A surface that mixes carboxylates with aromatic and aliphatic side chains poses an awkward problem: burying the oily groups is favorable, but stripping water from their charged neighbors is costly. The site on the DUF1828 domain-containing protein from Ligilactobacillus presented such a mixture, spread over helices, strands and loops, and the partner here was a 63-residue minibinder. All structures and outcomes below were predicted by computation, and none was tested experimentally.

Target sequence: MIYEREGDEIITGASDVLWDNITFVVIDDKMLSDDGYTYVNAGLNGVEERWNEETISEIVLKYGCKLHDRKIAHKIFGDNIEGATMAMIQAVTAVETYLYFMNATEGDK

Starting binder sequence: AAREQRFRLGRRLIRRYRNLARLLGGEMSPQDLREVFTRQYNRFKNEADREVLQAAIEILRAQ

Predicted starting complex, target first:
Amino acid sequence: MIYEREGDEIITGASDVLWDNITFVVIDDKMLSDDGYTYVNAGLNGVEERWNEETISEIVLKYGCKLHDRKIAHKIFGDNIEGATMAMIQAVTAVETYLYFMNATEGDK
Amino acid sequence: AAREQRFRLGRRLIRRYRNLARLLGGEMSPQDLREVFTRQYNRFKNEADREVLQAAIEILRAQ
Repeated sequence: MIYEREGDEIITGASDVLWDNITFVVIDDKMLSDDGYTYVNAGLNGVEERWNEETISEIVLKYGCKLHDRKIAHKIFGDNIEGATMAMIQAVTAVETYLYFMNATEGDK
Repeated sequence: AAREQRFRLGRRLIRRYRNLARLLGGEMSPQDLREVFTRQYNRFKNEADREVLQAAIEILRAQ
């Protein structure tokens, strides 16, 4: 099992850059969202200035996810929460790799 | 909806710091966490971050 569900929260076994379990909210049983946590976390850890909406949107689209209102989201197709969760983990991890581990001057290009 | 999101994120932030403290062999009391979040609140200008930090502080005062 790659996740546990507690109500409208999906708690995954994957860890973010700060060793916190990556967690999503379920919206209307049709969508998973990071609830804007990736953005808030970036601000608290001093990499907010690297948050470029176009760049972040391009990154998450590679995993079938979308960026809207600073939230990363993916549709749940049918009852396939596991598939949506895997896509969201990949998207969040890729965004964090960009924000925390890539050269800031390259990110400004 | 926005207030509920801030409190959800506040609870997650509290969980993150407690998990980190336990990973390092320690513990953080509600008062320790309030002091950390208050310092961060005073340092950060981003409105979304400040609202989440304030929500976390409010949750911790109830503990």

Each design made one substitution in the current lead, meaning the best binder up to that point. The starting sequence held that role first, although it could not be placed on the target with confidence.

## Design 1: Phe44 to Tyr

Following the substitution of Phe44 to Tyr, the binder was predicted to bind the target about as strongly as before. Tyrosine added a hydroxyl to the ring at this binder loop position and only grazed the target's Gly43 and Leu44. The starting sequence remained the current lead.

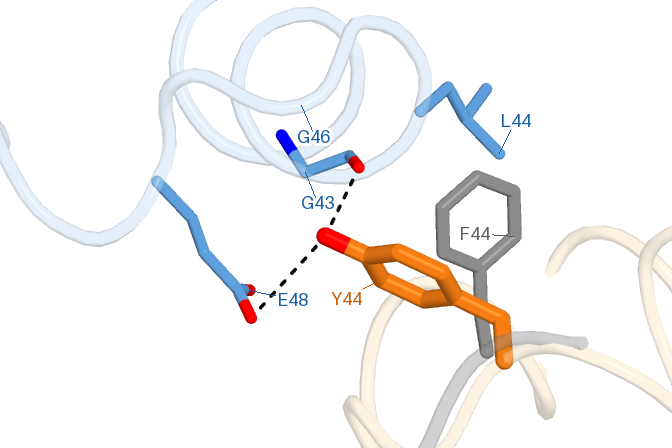
Phe44 to Tyr, with the old side chain in gray, the new one in orange, and target residues Gly43, Leu44, Gly46 and Glu48 in blue. In every panel, a dashed line is a polar contact in that particular model; the text follows the consensus of the predictions, so the two can differ.

## Design 2: Leu23 to Phe

With Leu23 to Phe, the computed affinity stayed roughly where it was. This exchanged a branched hydrophobic side chain in the binder's first helix for a larger aromatic one. Neither version had a reliable placement from which to read contacts, and the substitution was not kept.

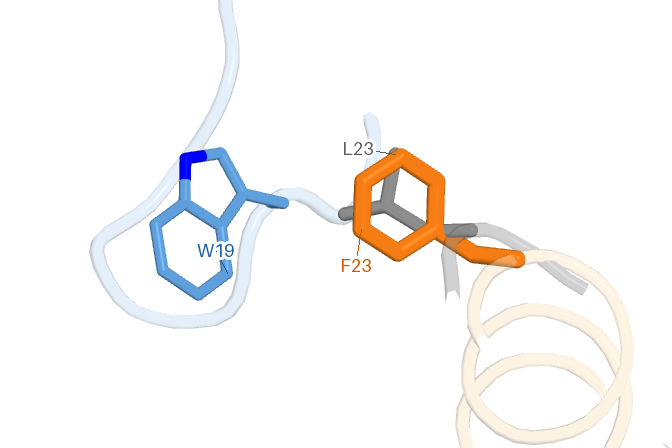
Leu23 to Phe, shown with the target's Trp19.

## Design 3: Arg16 to Gln

Changing Arg16 to Gln left the current lead as the better predicted binder. Glutamine can still form hydrogen bonds, but it is shorter than arginine and uncharged. Losing a positive charge from the first helix may have reduced attraction to the acidic site, though both complexes were too uncertain to show this. Arg16 stayed.

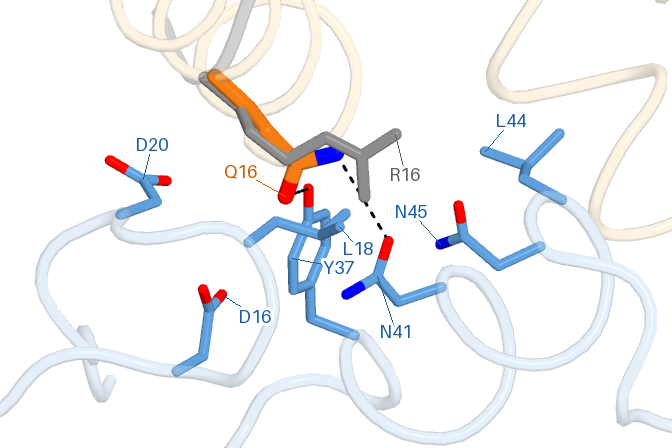
Arg16 to Gln, among target residues including Leu18, Asp20, Tyr37 and Asn41.

## Design 4: Gln63 to Arg

After Gln63 to Arg, the binder was expected to hold the target about as well as before. The substitution added a positive charge at the binder's C-terminus, and the binding geometry remained unresolved. Extra charge at this position apparently offered little, and it was not carried forward.

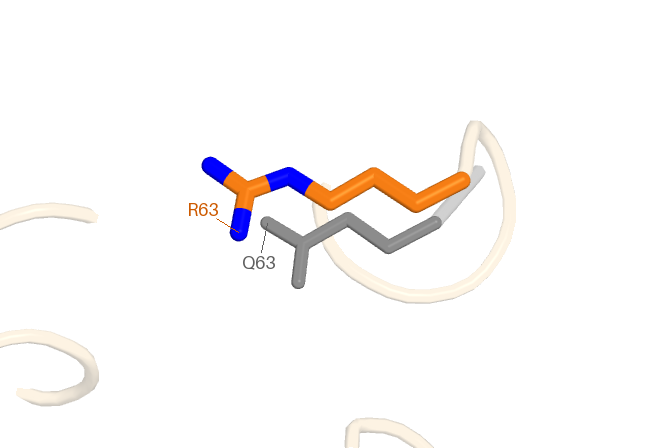
Gln63 to Arg, with no target residue near enough to be drawn.

## Design 5: Asp49 to Thr

With Asp49 to Thr, the modelled affinity was essentially unchanged. The threonine, in the binder's third helix, rested against the target's Gly43 and Leu44, whereas the starting design had offered no dependable contacts for comparison. A plausible contact did not by itself mean an improvement, and the current lead stood.

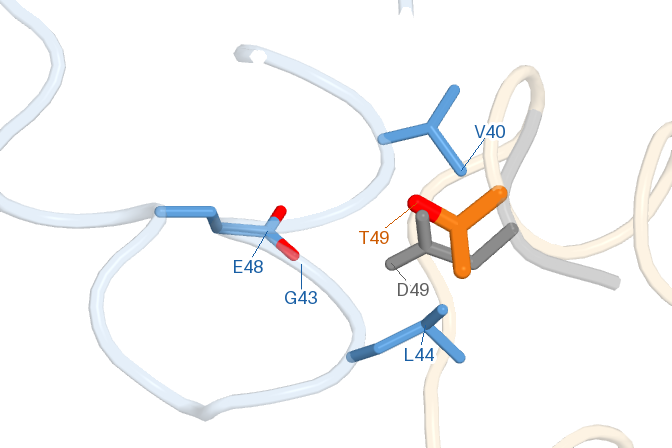
Asp49 to Thr, beside target residues Val40, Gly43, Leu44 and Glu48.

## Design 6: Leu9 to Lys

The substitution of Leu9 to Lys gave a design that fell behind the current lead in predicted binding. It replaced a hydrophobic side chain in the first helix with a flexible, charged one. Lost nonpolar surface was a possible cause, but neither design settled convincingly on the target. Leucine was retained.

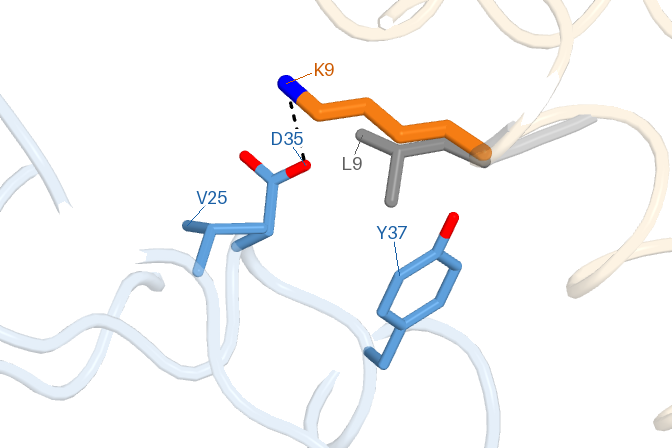
Leu9 to Lys, with the old binder laid onto the new pose, near target residues Val25, Asp35 and Tyr37.

## Design 7: Val52 to Trp

Following Val52 to Trp, the binder was predicted to bind more weakly. An indole ring needs far more room than valine and may have been hard to accommodate on the third helix. No trustworthy arrangement of either complex was available to confirm that, and Val52 stayed.

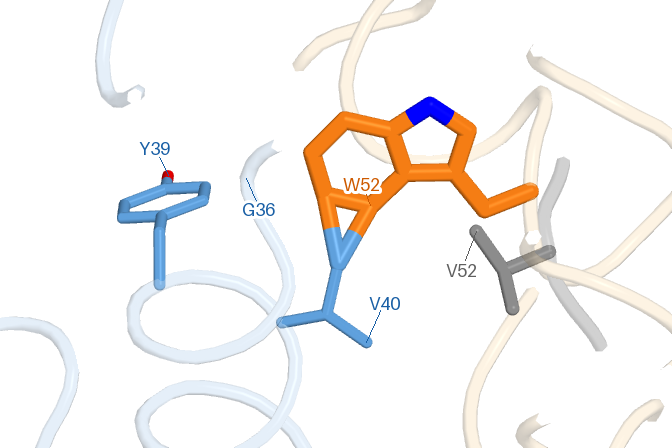
Val52 to Trp, with target residues Gly36, Tyr39 and Val40.

## Design 8: Phe44 to Thr

With Phe44 to Thr, the predicted affinity for the target rose. The threonine made no persistent contact with the target, so direct interactions did not explain the gain. Since tyrosine had behaved much like phenylalanine, a smaller side chain may have let this loop or the adjoining helices sit more favorably. This design became the current lead, and Thr44 was carried forward.

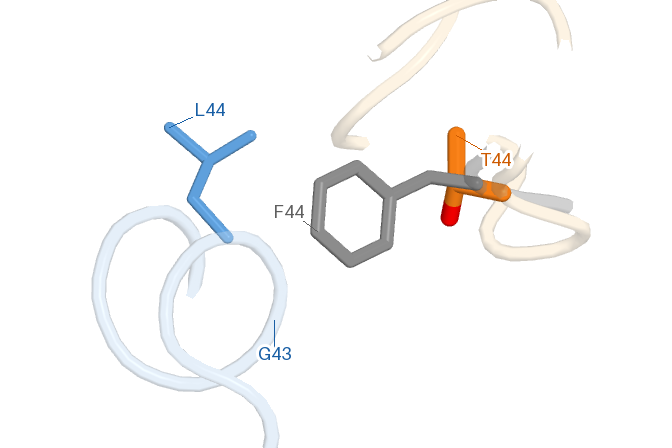
Phe44 to Thr, shown with the target's Gly43 and Leu44.

## Design 9: Leu9 to Arg

Changing Leu9 to Arg left the current lead as by far the better predicted binder. In the lead, Leu9 lay against the target's Asp35 and Tyr37; with arginine, the binder no longer had a well-defined position. A nearby aspartate can make a positive charge look attractive, yet both lysine and arginine fared badly here. Nonpolar packing against the tyrosine probably mattered more, and Leu9 was kept.

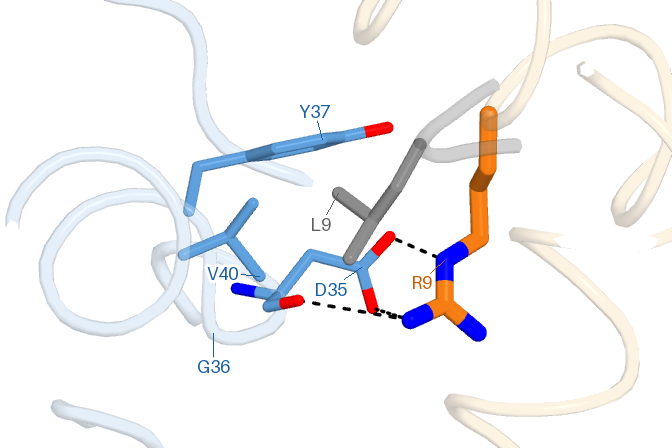
Leu9 to Arg, near target residues Asp35, Gly36, Tyr37 and Val40.

## Design 10: Leu23 to Arg

After Leu23 to Arg, the binder was expected to bind more strongly. Leucine had made no lasting contact, whereas arginine formed hydrogen bonds to the backbone of the target's Trp19 and to its Asn21. A long side chain tipped with hydrogen bond donors seemed to suit this target loop, offering something that neither leucine nor phenylalanine could. The design, carrying Arg23 and Thr44, became the current lead.

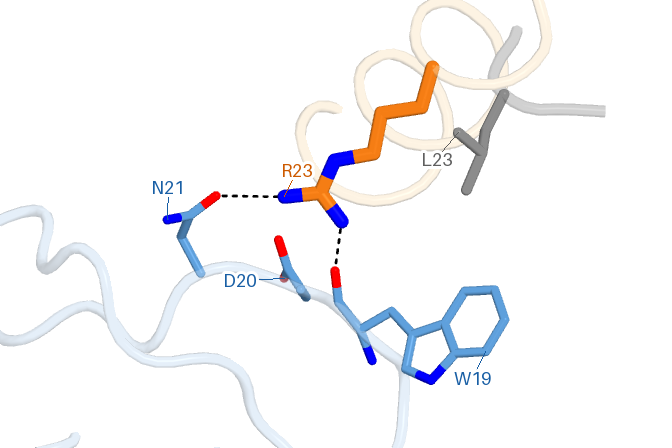
Leu23 to Arg, beside target residues Trp19, Asp20 and Asn21.

## Design 11: Gln5 to Ala

With Gln5 to Ala, the computed affinity fell sharply. Gln5, near the beginning of the first helix, had made a hydrogen bond to the backbone of the target's Asp35, and alanine merely brushed that residue. Alanine favors helices, but its methyl group cannot form such a bond, which likely contributed to the loss. The substitution was discarded.

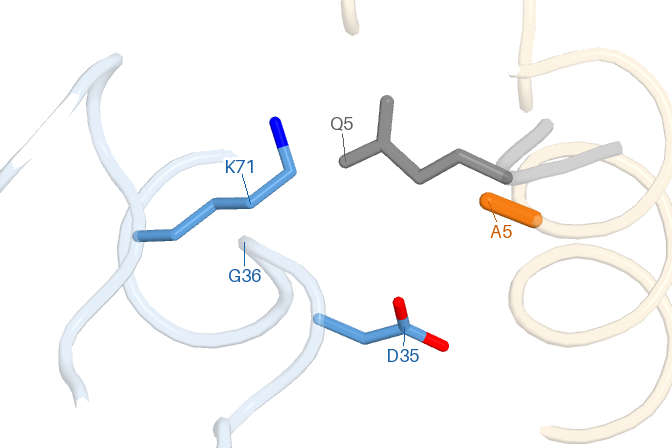
Gln5 to Ala, with target residues Asp35, Gly36 and Lys71.

## Design 12: Gln5 to Arg

The substitution of Gln5 to Arg left the current lead far ahead in predicted binding. Arginine preserved the backbone hydrogen bond to the target's Asp35, added a salt bridge to it, and pressed against both Asp35 and Lys71. That also brought its positive charge close to that of the target lysine. Repulsion or crowding may have outweighed the salt bridge, and glutamine stayed.

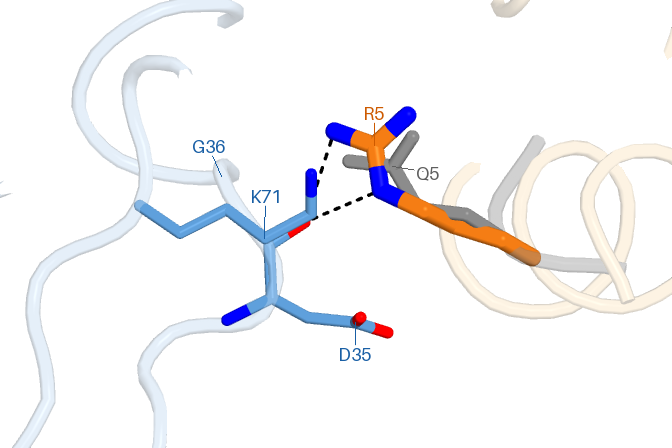
Arginine in place of the binder's Gln5, near the target's Asp35, Gly36 and Lys71.

## Design 13: Gln5 to Tyr

Following Gln5 to Tyr, the binder was predicted to bind much more weakly. Tyrosine also kept the hydrogen bond to the Asp35 backbone and leaned on the target's Asp35 and Lys71, but elsewhere the binder's Val52 lost contact with the target's Val40. The ring may have shifted the binder. Together, the variants suggested that this position needed hydrogen bonding without much bulk, and Gln5 was retained.

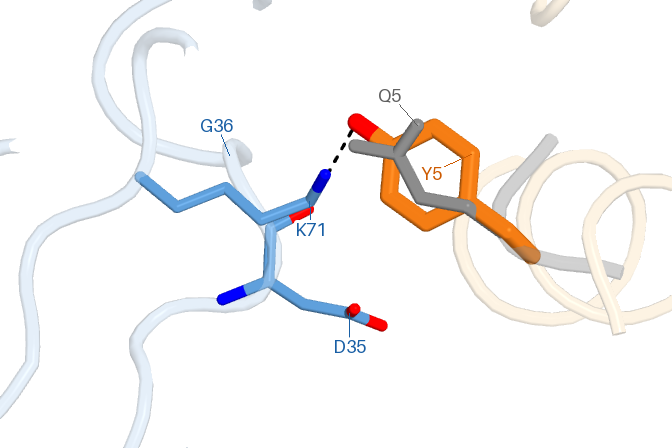
Gln5 to Tyr, alongside target residues Asp35, Gly36 and Lys71.

## Design 14: Asp49 to Phe

With Asp49 to Phe, the modelled affinity dropped steeply. In the current lead, Asp49 sat against the target's Gly43 and Leu44 and hydrogen bonded to the Leu44 backbone, although it lay close to the like-charged Glu48. Phenylalanine instead touched the target's Tyr39, Val40, Gly43 and Glu48, giving up Leu44, while the binder's Asn46 stopped packing against Glu48. The ring was probably too large for a close approach to this target helix, and it was not kept.

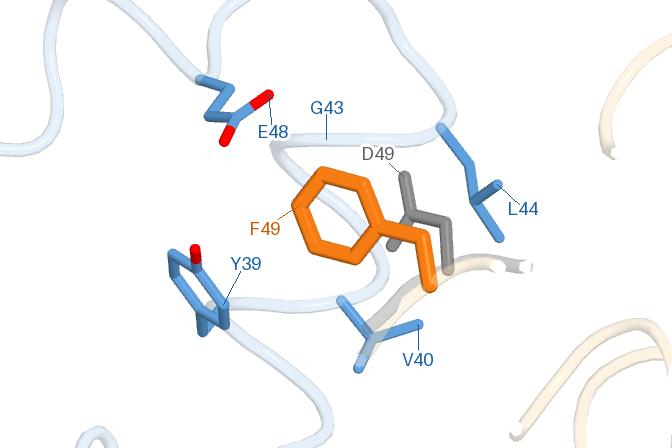
Asp49 to Phe, among target residues Tyr39, Val40, Gly43, Leu44 and Glu48.

## Design 15: Asn46 to His

Changing Asn46 to His produced a poorer predicted binder than the current lead. From its binder loop, asparagine had hydrogen bonded to the target's Tyr39 and Glu48; histidine kept only the packing against Glu48. Elsewhere, the binder's Leu13 gained contact with the target's Tyr37, and binder Asp49 was no longer close to the charge of Glu48. Those changes apparently did not repay the lost hydrogen bonds, and Asn46 stayed.

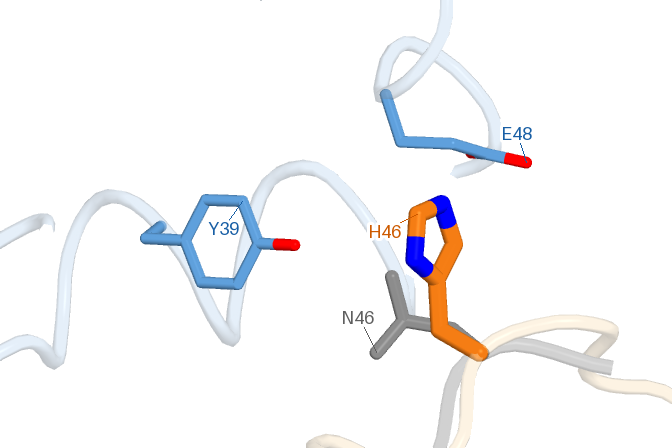
Asn46 to His, beside the target's Tyr39 and Glu48.

## Design 16: Asp49 to Ala

After Asp49 to Ala, the binder was expected to bind the target more strongly. Alanine kept the packing against the target's Gly43 and Leu44, giving up the backbone hydrogen bond but also removing the negative charge near Glu48. The binder's Leu9 now reached the target's Val40, and binder Asn46 met target Gly43.

Charge removal alone seemed an incomplete explanation, because phenylalanine had been strongly disfavored and threonine, in the starting sequence, had made little difference. Being both very small and neutral probably let alanine bring the helices close. This design became the current lead, adding Ala49 to Arg23 and Thr44.

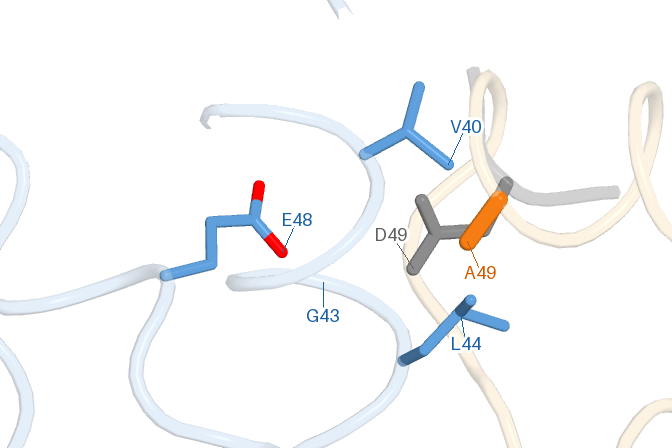
Asp49 to Ala, with target residues Val40, Gly43, Leu44 and Glu48.

## Design 17: Arg23 to Val

With Arg23 to Val, the predicted affinity fell. The hydrogen bonds to the target's Trp19 backbone and Asn21 disappeared, and valine, like leucine before it, found no stable contact. This supported the inference that reach and hydrogen bonding were what made arginine useful here, and Arg23 was kept.

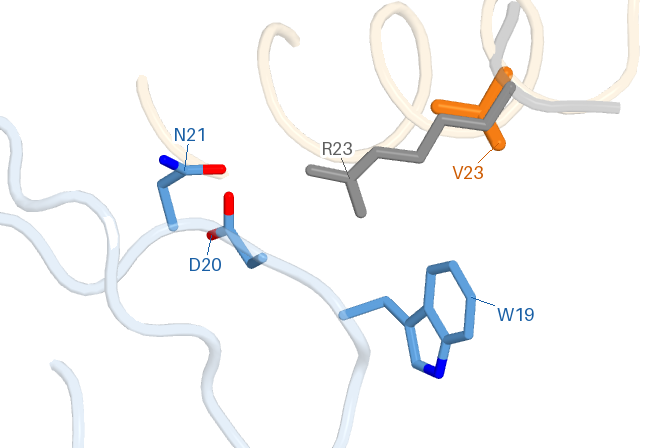
Arg23 to Val, near target residues Trp19, Asp20 and Asn21.

## The best design and what the predictions favored

Design 16 was the best overall, combining Leu23 to Arg, Phe44 to Thr and Asp49 to Ala. It was predicted to bind far better than the starting sequence, and its interface was modelled with confidence.

Final binder sequence: AAREQRFRLGRRLIRRYRNLARRLGGEMSPQDLREVFTRQYNRTKNEAAREVLQAAIEILRAQ

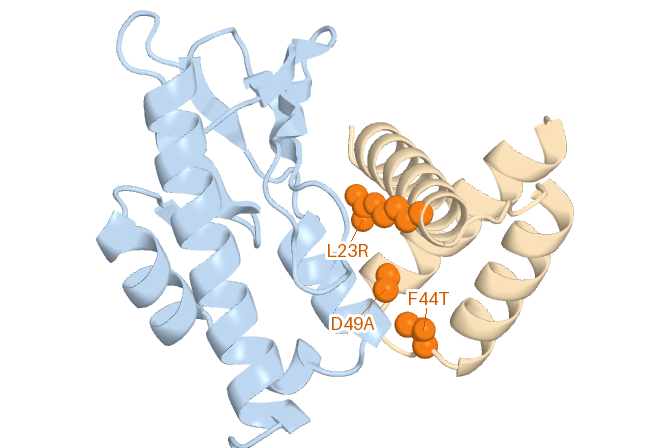
The whole final complex, with the target in pale blue, the binder in pale orange, and side chains that differ from the start as orange spheres.

On the binder's first helix, the predictions favored polar side chains matched to particular partners. Gln5 bonded to the target's Asp35 backbone, and Arg23 to its Trp19 backbone and Asn21. Arg16 lay against target Leu18 and Asp20 while hydrogen bonding to Tyr37 and Asn41. Arg8, Arg12 and Arg15, which were never varied, formed salt bridges with the target's Asp35, Asp20 and Glu9, respectively.

Nonpolar side chains carried much of the remaining interface. The binder's Leu9 covered target Asp35, Tyr37 and Val40, and its Leu20 met Trp19. Binder Leu13 and Leu53 touched the target's Leu44, while binder Ala48 and Val52 rested on Tyr39 and Val40, respectively. Around the target's Gly43, the predictions favored a very small neutral residue at binder position 49 and an asparagine at 46 to bond with target Tyr39 and Glu48. They also preferred threonine to an aromatic residue at binder position 44.

The predictions argued against large rings at binder positions 5, 49 and 52, against positive charge at 5 and 9 despite the nearby aspartate, and against shortening the hydrogen bonding side chains at 5, 16 and 23.